# Mutating a minibinder against a DUF2703 protein

The surface covered by the binder is made mostly of loops. One patch lies near the target's N-terminus, and a longer stretch runs from a short acidic helix through a mixture of hydrophobic and polar residues. The target is a DUF2703 domain-containing protein from Nitrospinaceae, and the binder is a 94-residue helical minibinder.

Target sequence: MKIEFLYFKDCPGYLSTLHSLEKITADLSPRTTIEKIEITSEKQARQYRFLGSPSIRINGRDIEGGEEDLEYGLKCRIYSETGSGMPSEKLIRQALQAAGK

Starting binder sequence: NQDELLSEREWRRFLNKAHKVLVKKLKKRYGEVSDQIISGVAAVLIGKAYAAAEAAGEALIAKAIKKYVKKKLKELLKKVSKENAEEDLKKIIQ

In silico complex, binder last:
Amino acid sequence: MKIEFLYFKDCPGYLSTLHSLEKITADLSPRTTIEKIEITSEKQARQYRFLGSPSIRINGRDIEGGEEDLEYGLKCRIYSETGSGMPSEKLIRQALQAAGK
Amino acid sequence: NQDELLSEREWRRFLNKAHKVLVKKLKKRYGEVSDQIISGVAAVLIGKAYAAAEAAGEALIAKAIKKYVKKKLKELLKKVSKENAEEDLKKIIQ
Repeated sequence: MKIEFLYFKDCPGYLSTLHSLEKITADLSPRTTIEKIEITSEKQARQYRFLGSPSIRINGRDIEGGEEDLEYGLKCRIYSETGSGMPSEKLIRQALQAAGK
Repeated sequence: NQDELLSEREWRRFLNKAHKVLVKKLKKRYGEVSDQIISGVAAVLIGKAYAAAEAAGEALIAKAIKKYVKKKLKELLKKVSKENAEEDLKKIIQ
């Protein structure tokens, strides 16, 4: 299992999201490390296909999905599940559980 | 589904379009503030509008979000002058 945390500083709740991801990963998959990837430019955002901060990928797939409707960019994102810039802990937990099957 | 009249895809596109529109409006008002801060402020306003729509028990969430976003933006424009914009907008995103 490969977990990637992609972020851009100055977006609301990226640190809170990282702490939630770390907590849930330690609980559900304690041997898995989280790769933290800071995105600092539009060029890097395109290279990583960055959907906005914060993003969480498990085995290369975004935890919310729907990437075809999102643009790449050096920006903050909105999670459709929460209507905010942060995923819920439920979404993170469900994605980790699905990958651990 | 977050709105009875919208598919999951339409809902996701609605939220992301609302964010883009807000970014454009904020950049027009606060052009010297970095794109990064503007993007974050727009995300906060949408999140607050969503929370307000849910707290009010709104049945048509997307329509309610449009209403609350306009209200939250008007309030922001009154509180945040161009002179202190970067500092004041940073406080909004913490």

At the start, the binder's first helix lies against the target's D69, E71, I78 and S80. Its second helix meets the target's F8, P12, C76, I78, T82 and G83, and its fourth reaches the target's D10.

All structures and binding changes here are computed rather than measured, and come from a model's assessment of each predicted interface. Each candidate is made from the current lead, initially the starting design, and compared with it. Mutations always refer to binder residues.

## 1. I93L

I93, near the end of the binder's fourth helix, rests against the target's D10. Changing it to leucine is predicted to weaken binding. L93 only grazes the target's D10 and P12, and elsewhere the binder's R12 and I46 lose their packing with the target's D69 and I78, respectively. The two side chains are equal in size, so isoleucine's branch near the backbone may simply fit better.

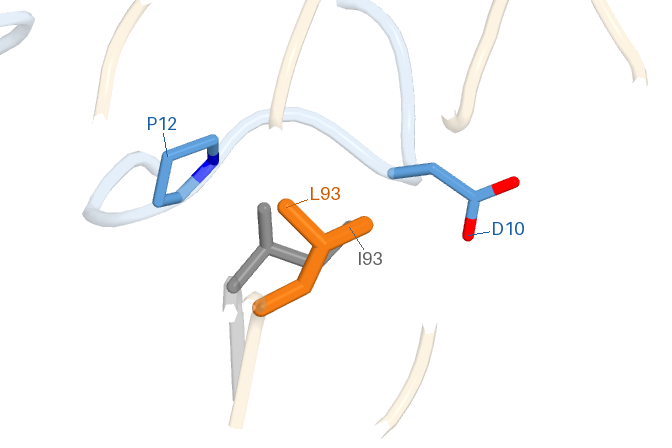
I93L beside the target's D10 and P12, with the old side chain in gray, the new one in orange and target residues in blue. Each close-up shows one of several predicted models, with close polar atoms joined by dashes; the text counts only contacts that most of the models share.

## 2. R9H+R12E

Both arginines sit in the first helix and form salt bridges with the target's D69, and R12 also lies against the target's G66, L70 and S80. With both replaced, the modelled interaction gets much weaker, and the binder cannot be placed reliably. Histidine is mostly neutral and glutamate negative, so the pair probably trades attraction to the acidic D69 for repulsion.

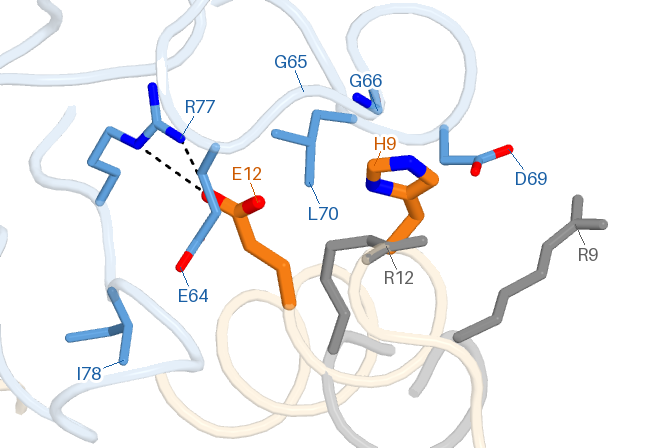
R12E and R9H near the target's E64, G66, D69 and L70.

## 3. R12S

This mutation shortens the arginine that pairs with the target's D69 and touches its G66, L70 and S80. The candidate scores below the current lead. S12 just brushes the target's E64 and S80. The binder's N16 gains a hydrogen bond to the backbone of the target's I78, while the binder's I93 loses contact with the target's D10. Serine apparently lacks the reach and charge that arginine supplies.

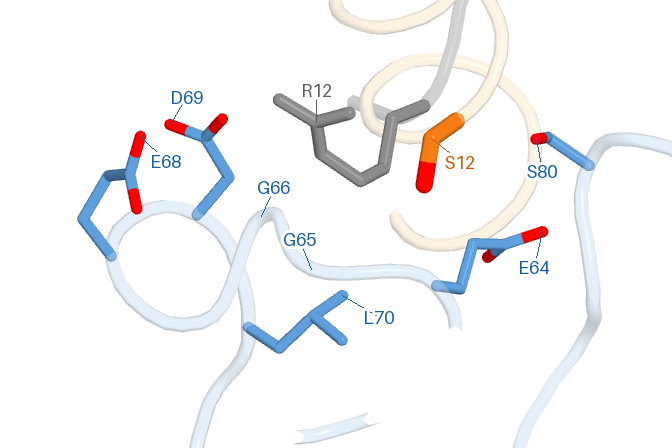
R12S with the target's E64, G66, D69, L70 and S80.

## 4. H19E+Q36Y

H19, in the first helix, leans on the target's I78, and Q36, in the second, meets the target's F8. Together the mutations are expected to hurt severely, and no dependable binding arrangement emerges. A carboxylate may be unwelcome beside the hydrophobic I78, or tyrosine may crowd F8; the effects cannot be separated.

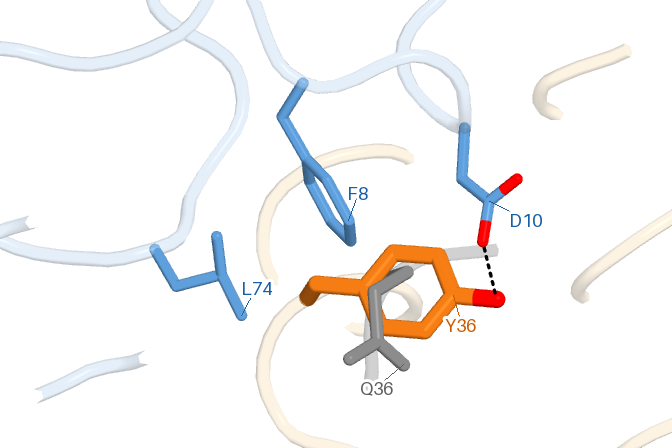
Q36Y near the target's F8, D10 and L74.

## 5. R9H+Y50P

R9 forms a salt bridge with the target's D69, while Y50, in the second helix, lies over the target's T82 and G83. This combination is predicted to be very harmful, leaving the binder's position uncertain. Histidine probably gives up the charge pair, and proline, which lacks a backbone NH, may distort the helix.

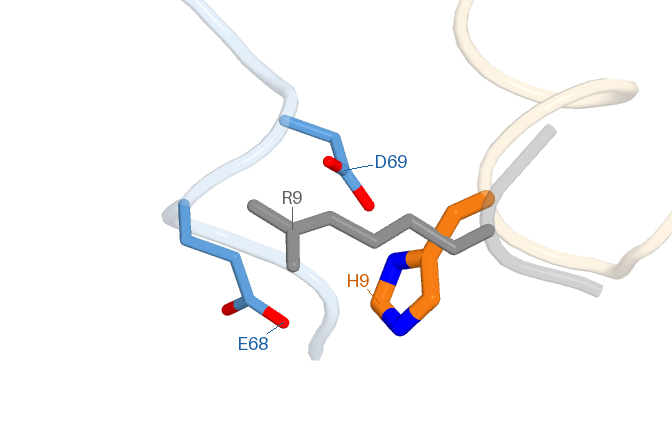
R9H beside the target's E68 and D69.

## 6. K20Y

K20, in the first helix, makes a salt bridge with the target's E71. A tyrosine here is predicted to weaken binding sharply, and the model no longer settles on a docked position. As the only mutation, it accounts for the decline, plausibly because a rigid, neutral ring replaces a flexible, positive side chain facing a glutamate.

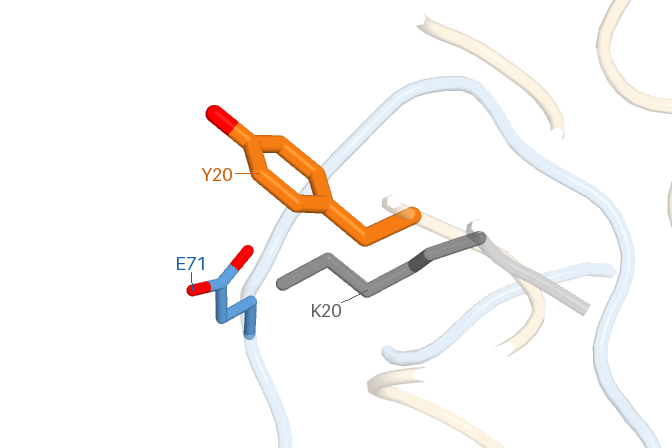
K20Y next to the target's E71.

## 7. A43G+I93M

A43, in the second helix, lightly touches the target's P12, C76 and I78, and I93 rests on the target's D10. The candidate scores far below the current lead, with no trustworthy model of the complex. Glycine can loosen a helix, and methionine lacks isoleucine's compact branched shape, so either could be responsible.

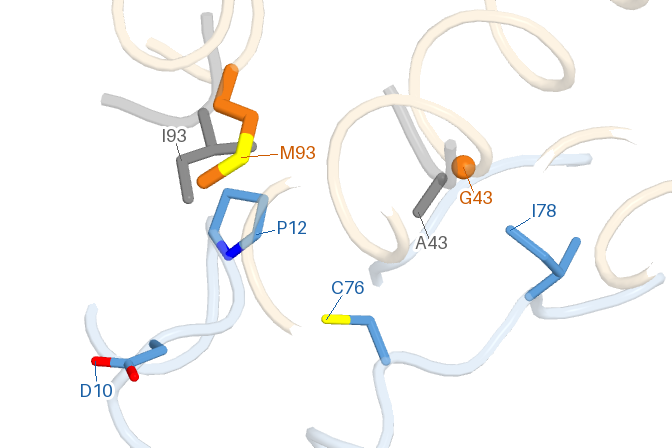
I93M and A43G with the target's D10, P12, C76 and I78.

## 8. A53V

A53 lies in the second helix and has no lasting contact with the target. Valine is predicted to be harmless, leaving the modelled interaction about the same. V53 does not engage the target either, which suggests that its extra bulk is tolerated but unused. The current lead is unchanged.

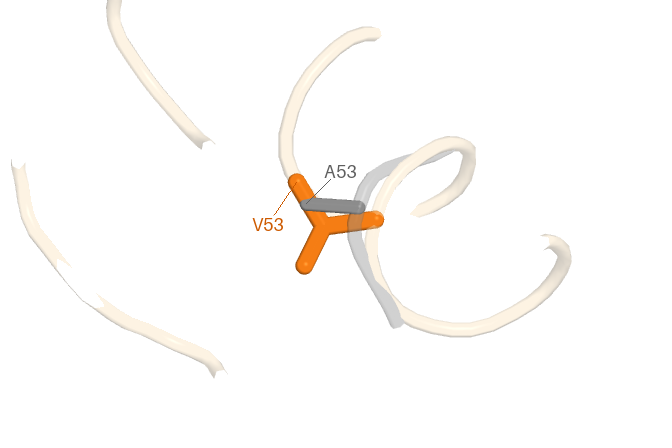
A53V, with no target residue close enough to be drawn.

## 9. K20R+V44A

K20 pairs with the target's E71, and V44, in the second helix, sits against the target's P12. With these mutations the modelled interaction gets weaker. R20 keeps the positive charge but only skims E71, and A44 has no steady contact. Both a salt bridge and a nonpolar contact disappear, and either loss may explain the result.

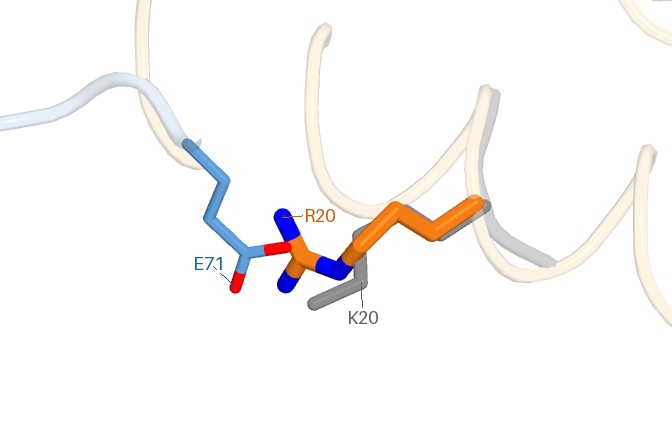
K20R beside the target's E71.

## 10. R12A

Alanine takes the place of the arginine that spans the target's G66, D69, L70 and S80. It is expected to hurt greatly, and the binder has no well-defined placement. Alanine favors helices, so lost charge and reach are likelier causes than a damaged fold. Serine lacks these too, and the contacts do not explain its milder effect.

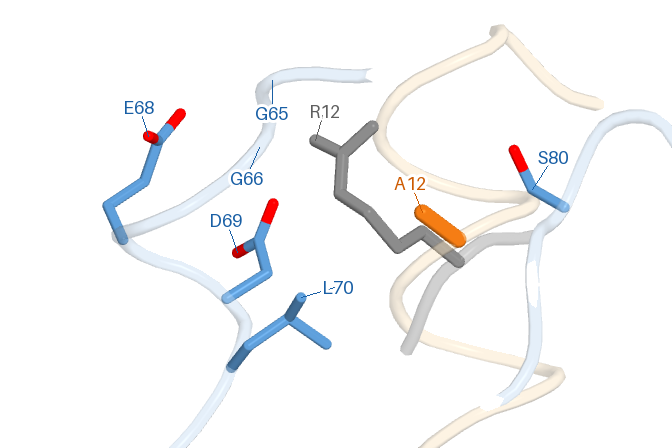
R12A near the target's G66, D69, L70 and S80.

## 11. L15I+Y50A

L15, in the first helix, nestles against the target's I78 and S80, and Y50 covers the target's T82 and G83. The pair is predicted to be highly harmful, and no convincing complex forms in the model. Isoleucine's different branching may spoil the fit at position 15, or alanine may offer too little at position 50.

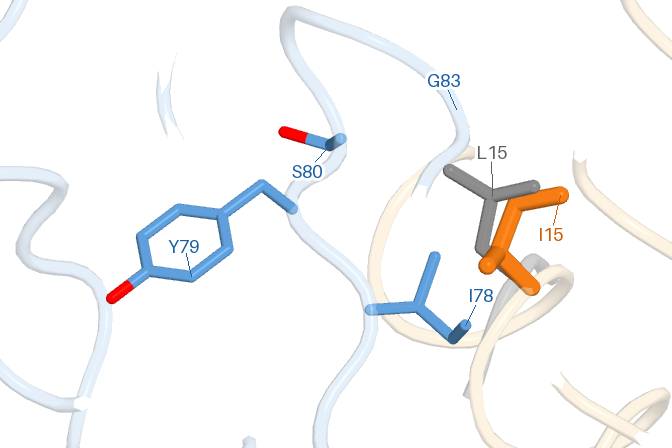
L15I with the target's I78, Y79, S80 and G83.

## 12. Y50T+V80L

Y50 lies on the target's T82 and G83, whereas the binder's V80 is in a loop with no steady target contact. The modelled interaction gets stronger, and this candidate becomes the current lead. T50 touches the target's G83 and hydrogen bonds to its backbone, while L80 stays off the interface. A short polar side chain may suit glycine's accessible backbone, though L80 could also contribute through the binder's fold.

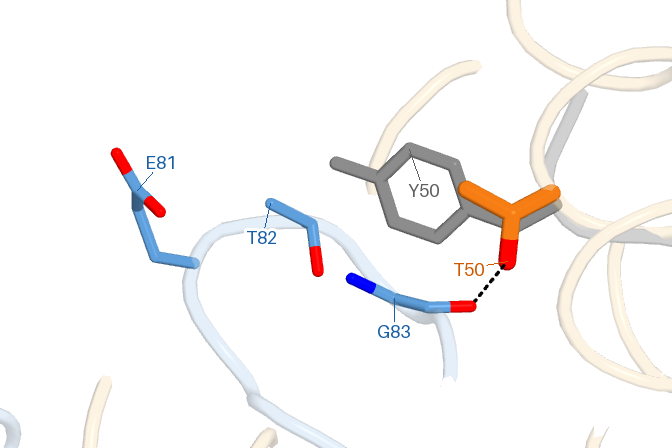
Y50T beside the target's E81, T82 and G83.

## 13. Q36I+S39V

In the current lead, Q36 meets the target's F8 and L74, and S39, also in the second helix, hydrogen bonds to the backbone of the target's C76. The candidate scores far lower, and its docking is unresolved. Valine has no hydroxyl to make that bond, and two side chains branched near the backbone may also strain the helix. Neither mutation is tested alone.

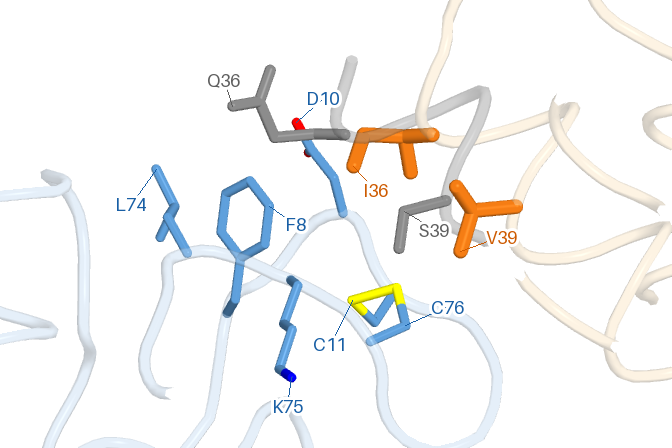
Q36I and S39V near the target's F8, L74, K75 and C76.

## 14. L73F

L73 belongs to the third helix and makes no steady contact with the target. Phenylalanine is predicted to strengthen binding, and it joins Y50T+V80L in the current lead. F73 also stays clear of the target, but the binder's Q2 gains a hydrogen bond to the backbone of the target's E81, and the binder's L15 now reaches the target's G83. The larger ring may adjust how the helices pack, improving the fit indirectly.

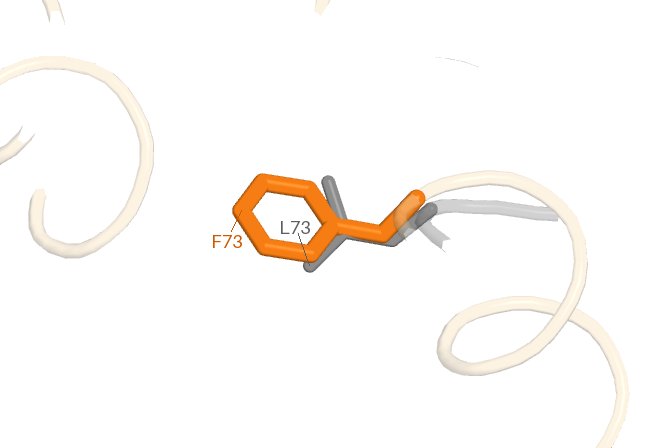
L73F, with no target residue close enough to be drawn.

## 15. Y68R

Y68, also in the third helix, has no lasting target contact. Arginine here is expected to hurt substantially. R68 does not engage the target either, yet the binder loses the Q2 and L15 contacts that arrived with L73F. The tyrosine ring may support the binder's fold in a way that a flexible, charged side chain cannot.

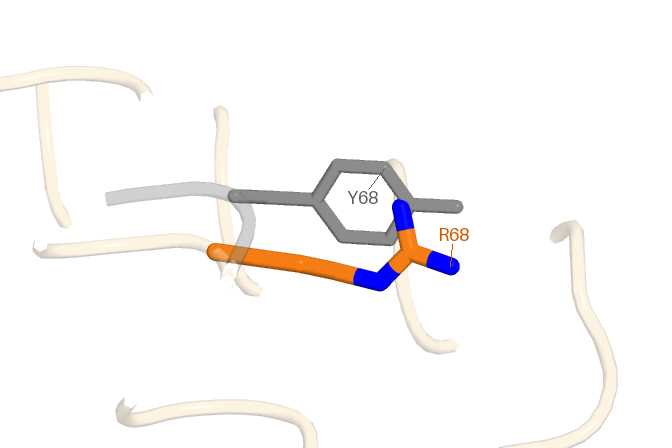
Y68R, with no target residue close enough to be drawn.

## 16. N16Q+A85P

N16, in the first helix, grazes the target's D69, L70 and I78, while A85, in the fourth, is away from the interface. The candidate scores below the current lead. The longer Q16 settles against the target's L70 and hydrogen bonds to the I78 backbone, and P85 remains out of contact. However, the binder's Q2 loses its bond to the target's E81, and L15 its contact with G83. Either glutamine shifting the first helix or proline disturbing the fourth could outweigh the local gains.

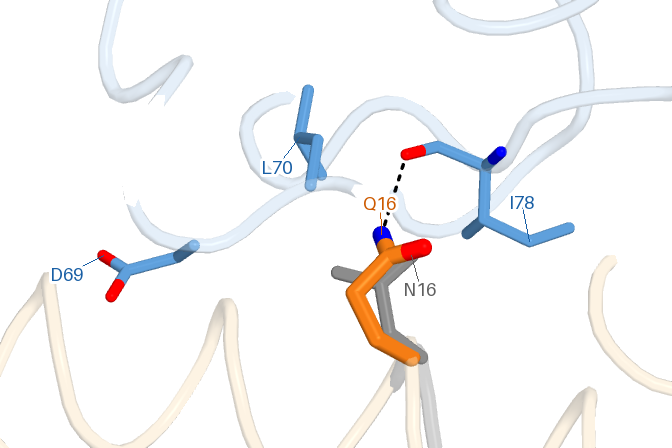
N16Q with the target's D69, L70 and I78.

## The resulting design

The best design is candidate 14, which carries Y50T+L73F+V80L. It scores far above the starting design, and its interface is predicted with confidence.

Final binder sequence: NQDELLSEREWRRFLNKAHKVLVKKLKKRYGEVSDQIISGVAAVLIGKATAAAEAAGEALIAKAIKKYVKKKFKELLKKLSKENAEEDLKKIIQ

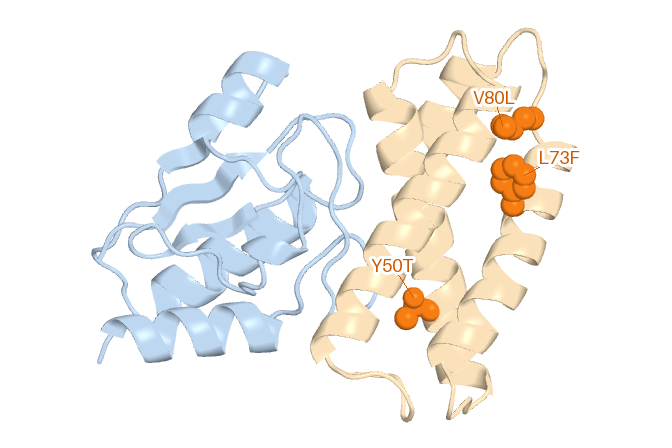
The whole final complex, with the target in pale blue, the binder in pale orange and side chains that differ from the start as orange spheres.

## What this target wants from a binder

The predictions favor positive side chains facing the target's acidic residues: the binder's R9, R12 and R13 around D69, and K20 opposite E71. Single mutations support R12 and K20 most directly, arguing against small residues at position 12 and tyrosine at position 20.

Close packing carries much of the remaining modelled interface. The binder's L15, H19 and I46 surround the target's I78, Q36 meets the target's F8, D10 and L74, and A43, V44 and I93 cover the target's P12. Shape appears to matter, since even leucine at position 93 is predicted to weaken binding.

The target's loops also offer backbone hydrogen bonds, taken up by the binder's S39 at C76, W11 at S80, Q2 at E81 and T50 at G83. Small hydroxyl-bearing side chains appear to suit positions 39 and 50, although both are varied only alongside other mutations.

Away from the interface, the predictions favor aromatic residues at binder positions 68 and 73, probably as support for the fold. Candidates that put proline or glycine into a helix all score lower, though each also carries another mutation, so these are best avoided as a precaution.